Researcher: The target is a flavodoxin domain-containing protein from Francisellaceae: MNILVIRGYSSENSFKQTIDVNNKKINLTVVHIGKPILVRKRLKQILSEHNFDNYDYIYVVSMSSCITSIIEERHFSKLCMITPFFLHSKSVRILLKSAPKDFFGCHILMLLNGFMGKFDSRIRVMLAELDIVTDNKYFEKGFENIQIITGLGHCLGEDGLLNIIREDLLAIAA

The starting minibinder is: MMSSEQLFNFFSEFTIEELELSLEYVKGEYKSVQKMDIDPDDKQEKLDNLKDIMAAIEKQLAIKRS

Folding the sequences together gives this model.
Amino acid sequence: MNILVIRGYSSENSFKQTIDVNNKKINLTVVHIGKPILVRKRLKQILSEHNFDNYDYIYVVSMSSCITSIIEERHFSKLCMITPFFLHSKSVRILLKSAPKDFFGCHILMLLNGFMGKFDSRIRVMLAELDIVTDNKYFEKGFENIQIITGLGHCLGEDGLLNIIREDLLAIAA
Amino acid sequence: MMSSEQLFNFFSEFTIEELELSLEYVKGEYKSVQKMDIDPDDKQEKLDNLKDIMAAIEKQLAIKRS
Repeated sequence: MNILVIRGYSSENSFKQTIDVNNKKINLTVVHIGKPILVRKRLKQILSEHNFDNYDYIYVVSMSSCITSIIEERHFSKLCMITPFFLHSKSVRILLKSAPKDFFGCHILMLLNGFMGKFDSRIRVMLAELDIVTDNKYFEKGFENIQIITGLGHCLGEDGLLNIIREDLLAIAA
Repeated sequence: MMSSEQLFNFFSEFTIEELELSLEYVKGEYKSVQKMDIDPDDKQEKLDNLKDIMAAIEKQLAIKRS
């Protein structure tokens, strides 16, 4: 089983890993968007470098969820958004009020990269219960396949993200 | 990228205070991008987009302050 994971902004490098889930070999390919200012260009590069037909499931995290605007619709049924971030006026206004200086210009980065996103009933969404960055109610209204992860916020570490994906793959196999 | 009309409509729900804060952030980001060590064509594209965003915010401010 081949899995693609597209992380949001991270200082960590892209990598490949094989894991075992329920006696099945899972080949993870983990990539990241790099500098947020260039995320749209980076997502287009990822689309050119990876044949999405070769992956059984695709996970997109946070800002990487804007790939829904440029990916072919035939891949939506294997796409899962984790703590997604779509461009809309309410979520930008929330960030404007809550953003610390370290997240300087976060809403501007969303505008610069055209994070309109796309609503489609085939796309699965995982929301973090305690997430104050994602407007969870916005996604709950727009998507049919919602899962709420209790006790988590917007910022997932690498281990936290991999655990969520492992648990999702176990649930799919059941 | 959003069109000028889409940007204008995007900011239509913002209050004057939110527009003023957004403008401050966009001006700061413009200065930051000018100093970035990135491909010149990518840099110019982002600077042009930031100008479009500033224009949309300023247009909304002019309407709401009138």

Modeller: All the structures and binding outcomes here are computed predictions, not measurements.

Researcher: Is binding impaired by E13D, in the binder's first helix?

Modeller: No, it's predicted to be preserved. Aspartate keeps the negative charge on a shorter side chain, but neither version docks convincingly enough to compare contacts. The starting sequence remains the template, meaning the best design so far.

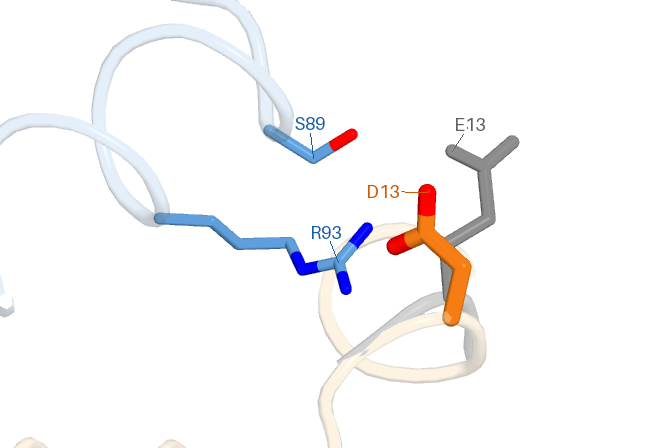
E13D near target Ser89 and Arg93, with the old side chain in gray, the new one in orange and target residues in blue. Dashes in these pictures mark polar contacts in a single prediction; the discussion ignores those that don't recur across predictions.

Researcher: How should F11I, in the same helix, rank against the template?

Modeller: Below it in predicted binding. An aromatic ring gives way to a beta-branched side chain, but without a reliable placement for either binder, the cause is unclear.

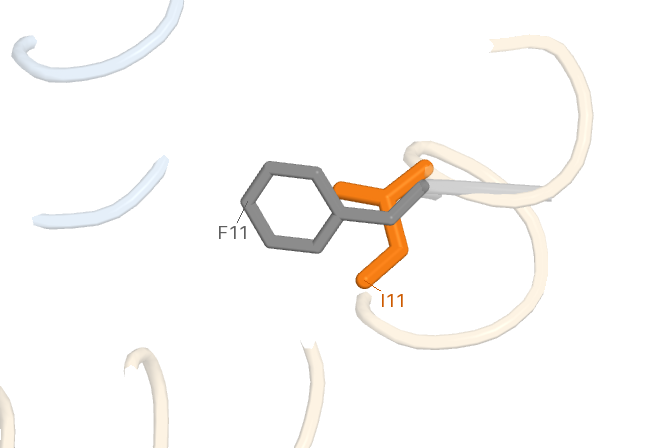
F11I, with the old binder laid onto the new pose and no target residue near enough to draw.

Researcher: Is I53V, in the third helix, likely to hurt the interaction?

Modeller: No, the predicted interaction stays about the same. Valine is one carbon smaller, and the binder's position is uncertain with either residue. The template keeps Ile53.

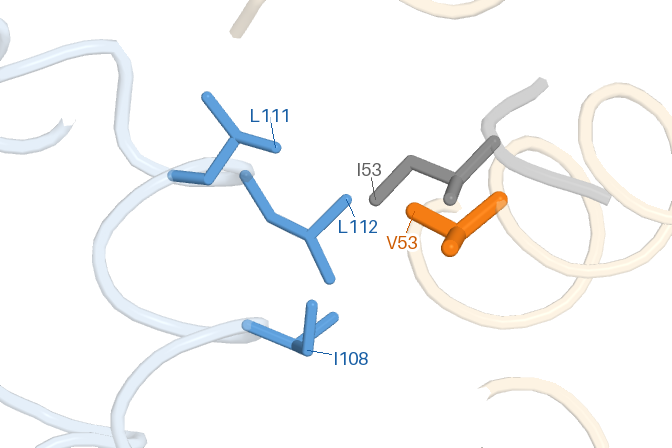
I53V beside target Ile108, Leu111 and Leu112.

Researcher: Does S22A/K46Q/N49Q, spanning the second and third helices, impair binding?

Modeller: No, modelled binding is preserved. The binder loses a hydroxyl and a positive charge and lengthens an amide side chain, yet still has no dependable pose. These replacements aren't kept.

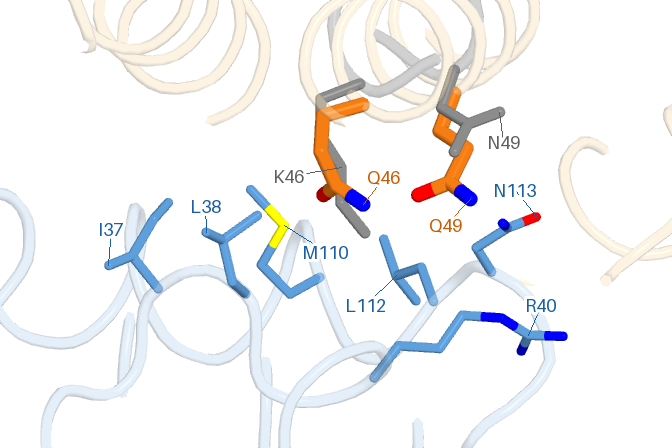
K46Q/N49Q with target Ile37, Leu38, Arg40, Met110, Leu112 and Asn113.

Researcher: Where does the loop replacement D37E rank against the template?

Modeller: Level with it in the predictions, so the template stands. The acid gains a little reach, but the docking remains unresolved.

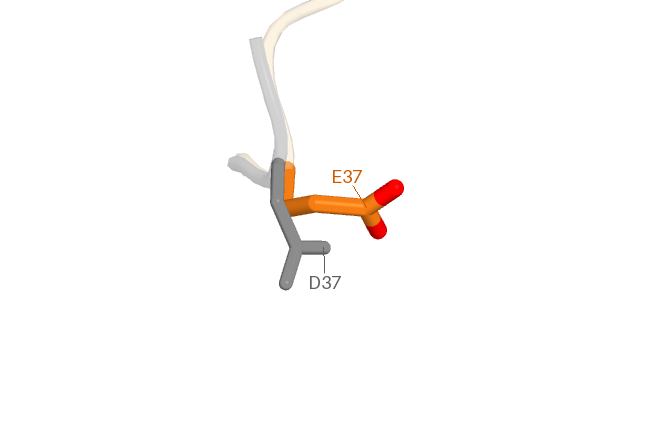
D37E, with no target residue close enough to show.

Researcher: Could you tell me whether F11R/E13Y/K46T is likely to hurt the interaction?

Modeller: Yes, it's predicted to hurt. Charges change at two positions in the first helix and one in the third. Neither binder is placed reliably, so contacts can't single out a culprit.

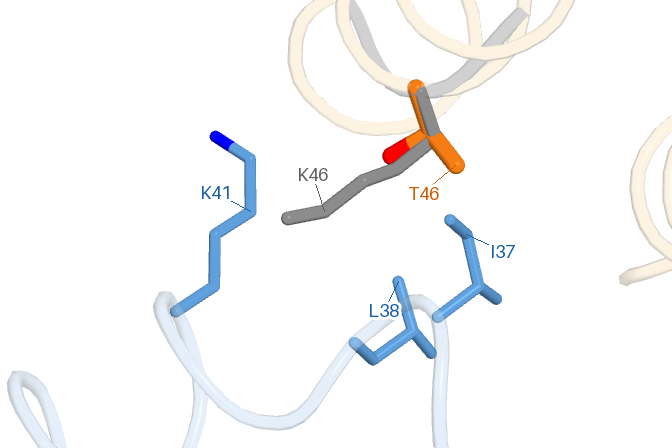
K46T near target Ile37, Leu38 and Lys41, with the old binder laid onto the new pose.

Researcher: Is binding impaired by E13I/L21P/M36V, in the first helix, second helix and a loop respectively?

Modeller: Yes, computed binding is impaired. Proline lacks the backbone NH that a helix uses for hydrogen bonding, so it may disturb the second helix. That is only an inference, with other replacements present and no trustworthy contacts.

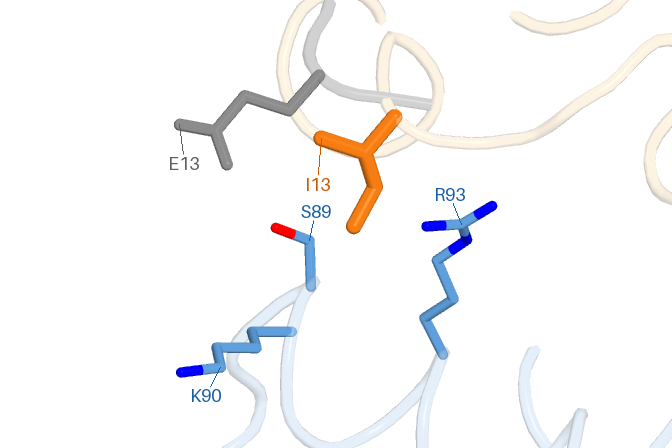
E13I beside target Ser89, Lys90 and Arg93.

Researcher: How does L7F, in the first helix, compare with the template?

Modeller: About level in predicted binding. Where the template has no settled pose, this design rests its Phe7 against target Leu111. The hydrophobic contact brings no clear advantage, and the binder keeps Leu7.

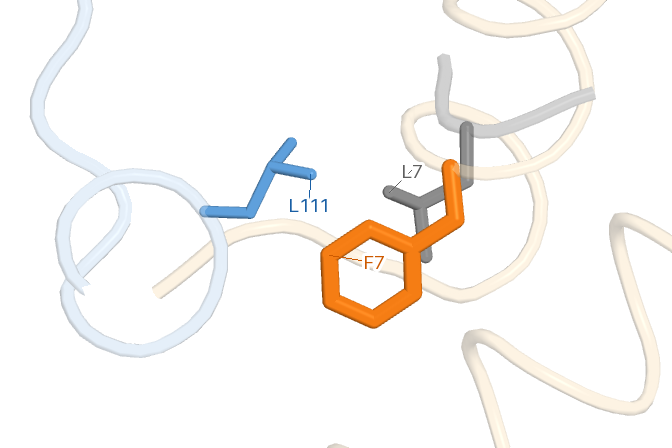
L7F next to target Leu111.

Researcher: Is E29F/N49Q/D52M likely to hurt the interaction?

Modeller: No, it's predicted to help, and this design becomes the template. The previously uncertain binder now has a defined pose, with Phe29 on its second helix nestled against target Ile37, Ile108, Leu109 and Leu112. On its third helix, Gln49 only grazes target Leu112, and Met52 makes no lasting contact. Trading a charge for an aromatic ring at such a hydrophobic patch plausibly explains the gain, though no design isolates E29F.

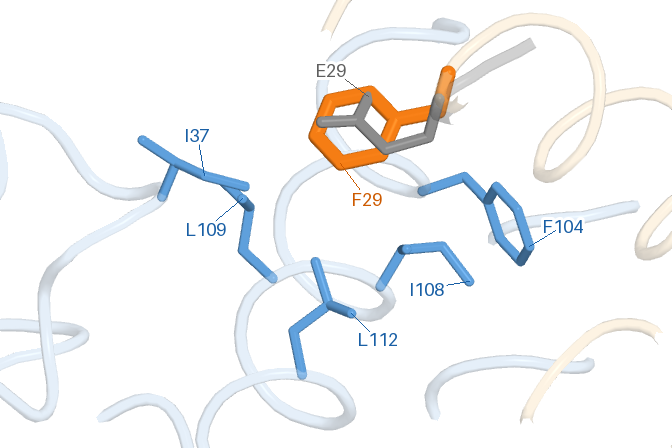
E29F among target Ile37, Phe104, Ile108, Leu109 and Leu112.

Researcher: Does M1A, at the binder's N-terminus, impair binding?

Modeller: No, it's expected to be preserved. Alanine gives up the packing of binder Met1 against target Leu112, while binder Gln49 settles onto that same leucine, perhaps compensating. The template keeps its methionine.

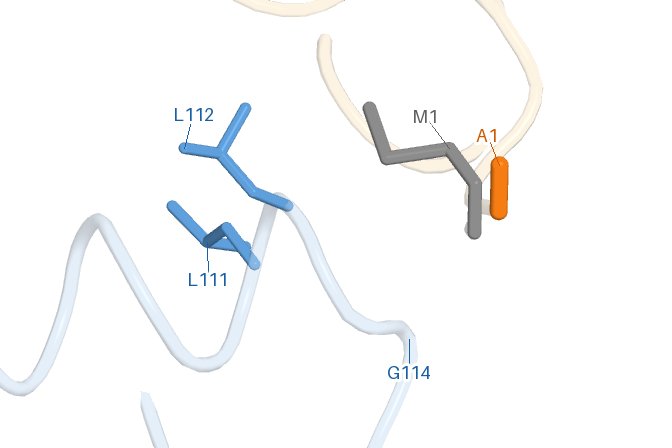
M1A with target Leu111, Leu112 and Gly114.

Researcher: How should M1Y/E18F/L50Y rank against the template?

Modeller: Far below it in predicted binding. In the template, Glu18 on the second helix forms salt bridges with target Arg93 and Lys97 and lies against target Leu96. The binder's Met1 and third-helix Leu50 both touch target Leu112. After the replacements, no credible pose remains. Phenylalanine can't make those salt bridges, and the tyrosines may crowd the leucine, but their effects can't be separated.

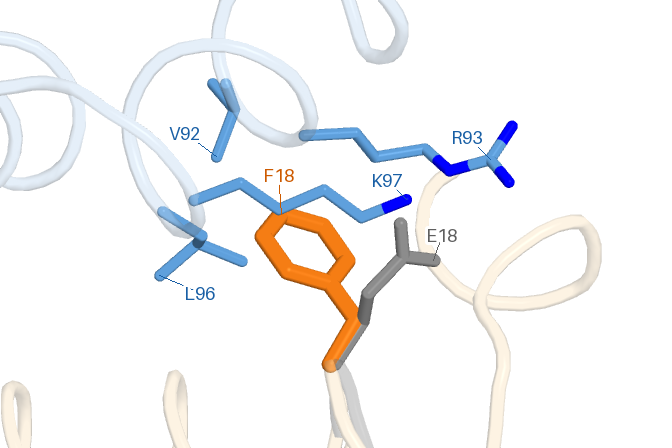
E18F near target Val92, Arg93, Leu96 and Lys97, with the variant laid onto the earlier design's pose.

Researcher: Would F11I/F14M/D37Y hurt the interaction?

Modeller: Yes, the predicted interaction weakens. In the template's loops, Phe14 lies against target Ser89, Val92, Arg93 and Leu96, and Asp37 makes a backbone hydrogen bond to target Lys35. Binder Phe11 just brushes target Leu111. The new design can't be placed with confidence. Losing the ring at position 14 may matter, but F11I alone is also unfavorable in the starting sequence.

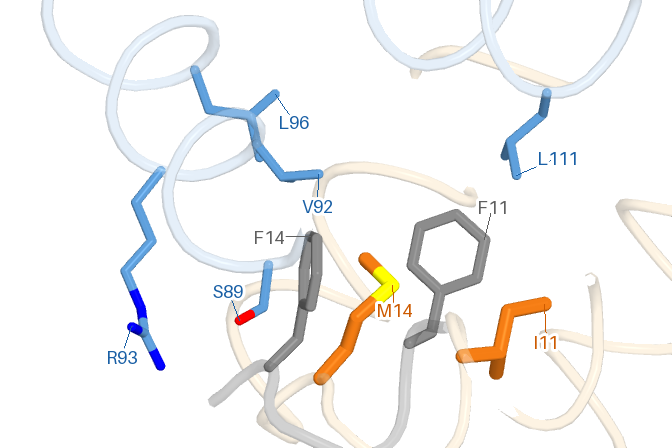
F11I/F14M with target Ser89, Val92, Arg93, Leu96 and Leu111.

Researcher: Is binding impaired by Y25Q, in the second helix?

Modeller: Not at all; predicted binding is greatly enhanced, making this the new template. Binder Tyr25 leans on target Leu96, Lys101 and Phe104. Glutamine still touches Leu96 and Phe104 and adds a hydrogen bond to the backbone of target Leu96.

The pose also shifts. Binder Met2 and Leu7 now pack against target Leu112, and Met2 hydrogen-bonds to it backbone to backbone. Meanwhile, binder Met2, Phe10 and Phe14 leave target Met116, Leu87 and Ser89 respectively. The slimmer amide may help both by satisfying a backbone group and by letting the binder seat differently.

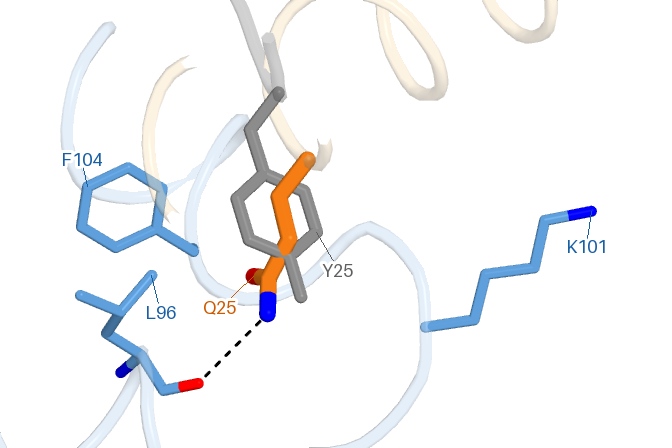
Y25Q beside target Leu96, Lys101 and Phe104.

Researcher: Where does Q25E/Q34E/Q49L rank against that template?

Modeller: Far below it, by prediction. The binder adopts a different pose, in which its Glu25 touches target Leu87 and the hydrogen bond to target Leu96 is gone. In the template, Gln49 packs against target Leu109 and Leu112 and hydrogen-bonds to target Asn113. Leucine has no side-chain group for that bond and ends up on target Phe104 and Gly105. Binder position 34, in the second helix, has no stable contact either way. Either lost hydrogen bond could contribute.

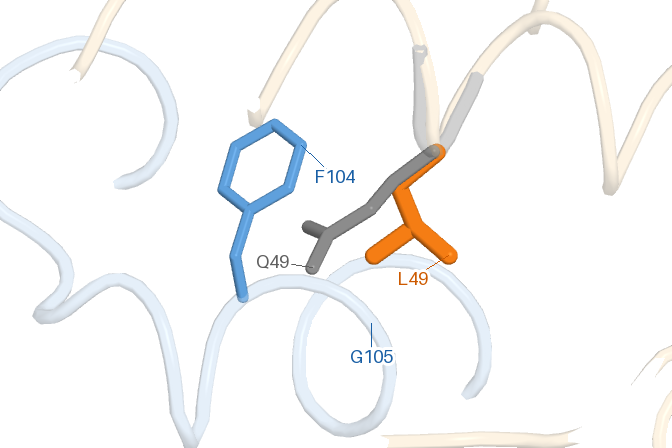
Q49L near target Phe104 and Gly105, with the old binder laid onto the new pose.

Researcher: Is I53V likely to hurt the interaction in the present template?

Modeller: No, it's predicted to help, and Val53 joins the template. Isoleucine here touches target Ile108 and Leu112, whereas valine touches only Ile108, and binder Gln49 also comes off target Leu109. Lost contacts don't readily explain a gain, though the smaller side chain may fit this pose more comfortably. The same replacement is neutral in the starting sequence, so its value seems to depend on the surrounding interface.

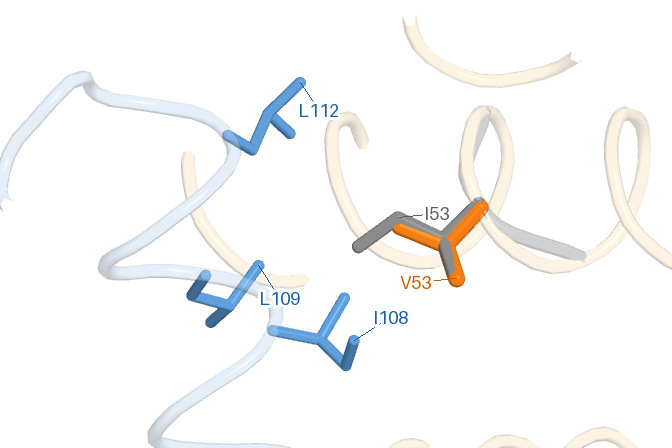
I53V with target Ile108, Leu109 and Leu112.

Researcher: Does D42G, in the third helix, impair binding?

Modeller: No, computed binding is preserved. Glycine removes the salt bridge between binder Asp42 and target Lys41, which suggests that this pair contributes little overall. The template retains the aspartate.

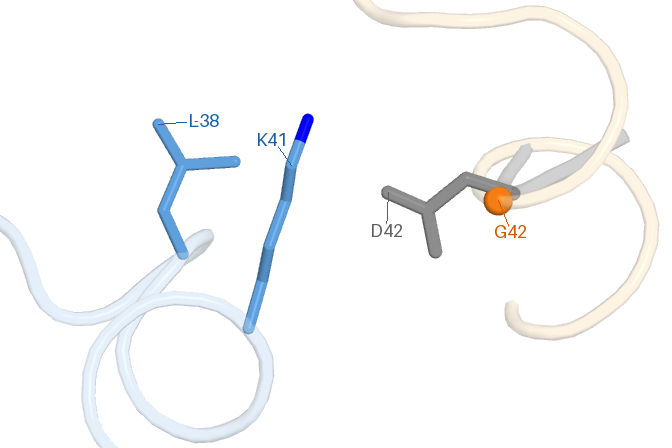
D42G near target Leu38 and Lys41.

Researcher: How should Q49K rank against the template?

Modeller: Below it in modelled binding. Lysine keeps the hydrogen bond to target Asn113 and the contact with Leu112, and adds packing against target Leu109 and Asn113. However, it brings a positive charge close to target Arg40. Elsewhere, binder Lys46 moves away from that arginine, and binder Glu13 loses its salt bridge to target Arg93. The new repulsion and the lost bridge may outweigh the extra packing.

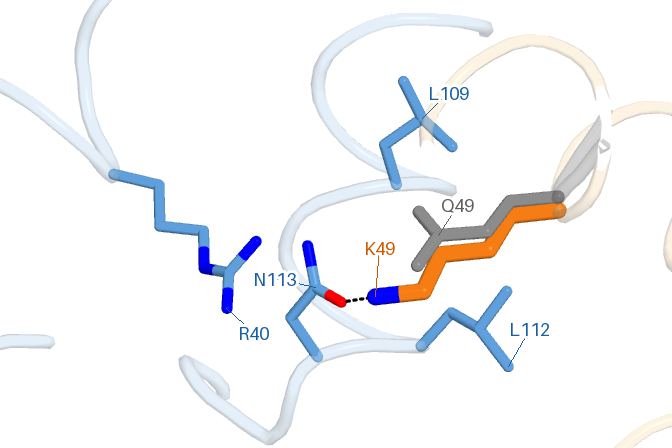
Q49K with target Arg40, Leu109, Leu112 and Asn113.

Researcher: Could you tell me whether Q25E alone is likely to hurt the interaction?

Modeller: Yes, it's predicted to hurt badly. Binder Gln25 contacts target Leu96 and Phe104, but with glutamate the pose changes and the side chain merely skims target Leu112. Glutamate has nearly the same shape, yet it can't donate a hydrogen bond to a backbone carbonyl, and its charge is costly to bury. That probably explains the drop, and could also account for the one with Q25E/Q34E/Q49L.

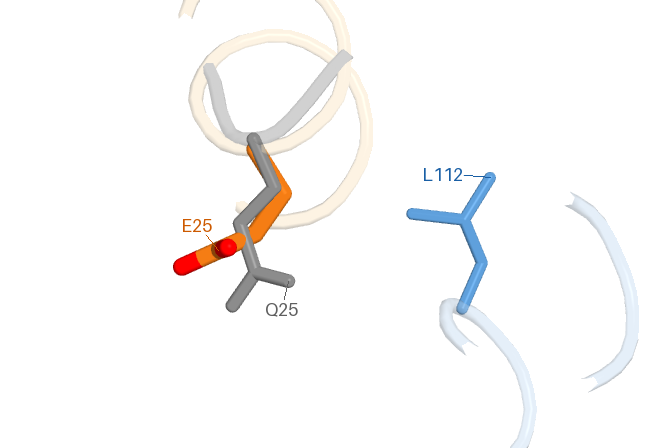
Q25E near target Leu112, with the old binder laid onto the new pose.

Researcher: Is binding impaired by the loop replacement M36I?

Modeller: No, it's predicted to hold steady. Both methionine and isoleucine rest on target Ile37, so either hydrophobic shape appears adequate. The template is unchanged.

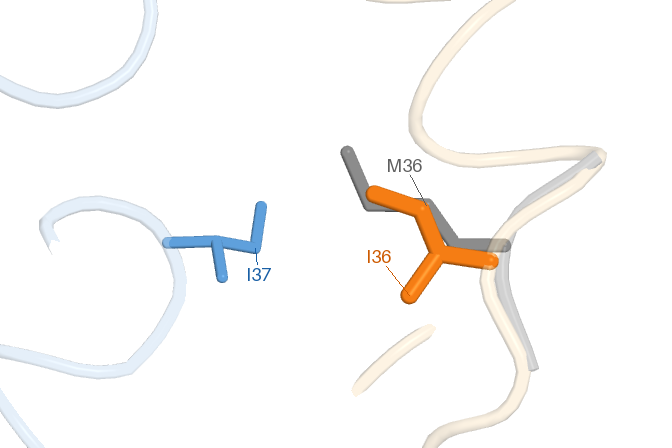
M36I beside target Ile37.

Researcher: Which design is best overall?

Modeller: The one carrying Y25Q/E29F/N49Q/D52M/I53V. Its predicted binding is far better than the starting design's, and its interface is modelled with confidence: MMSSEQLFNFFSEFTIEELELSLEQVKGFYKSVQKMDIDPDDKQEKLDQLKMVMAAIEKQLAIKRS

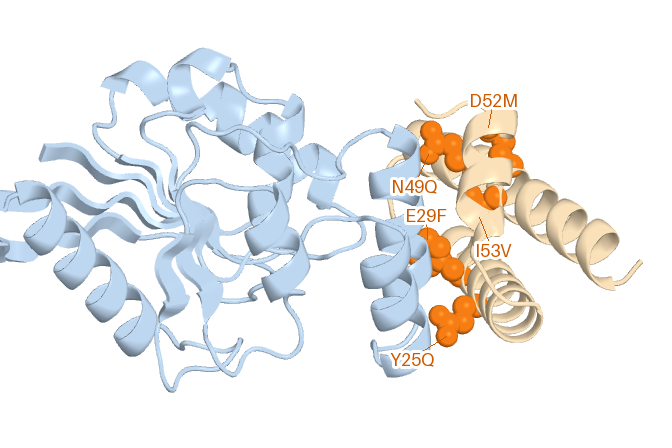
The whole final complex, with the target in pale blue, the binder in pale orange and side chains that differ from the start as orange spheres.

Researcher: What does this target want from a binder?

Modeller: The predictions favor hydrophobic packing supported by well-placed amides. In the final pose, binder Phe29 covers the patch around target Ile37, Gly105, Cys106 and Leu109, and a compact valine at binder position 53 meets target Ile108. The binder's Met1, Met2 and Leu7 gather on target Leu112, while its Phe10 and Phe14 lie against target Val92 and Arg93 respectively.

The clearest preference is for neutral glutamine at binder position 25, which hydrogen-bonds to the target's Leu96 backbone and far outranks both tyrosine and glutamate. Glutamine also suits binder position 49, beside target Asn113. Acidic Glu13 and Glu18 on the binder complement the target's basic patch at Arg93 and Lys97, although no design removes either charge alone. Binder positions 1, 36 and 42 tolerate the single replacements M1A, M36I and D42G.

The predictions argue against a negative charge or a bulky ring at binder position 25 and a positive charge at position 49, near target Arg40. More tentatively, they discourage giving up the binder's Phe11, Phe14 or Glu18, or putting proline in its second helix.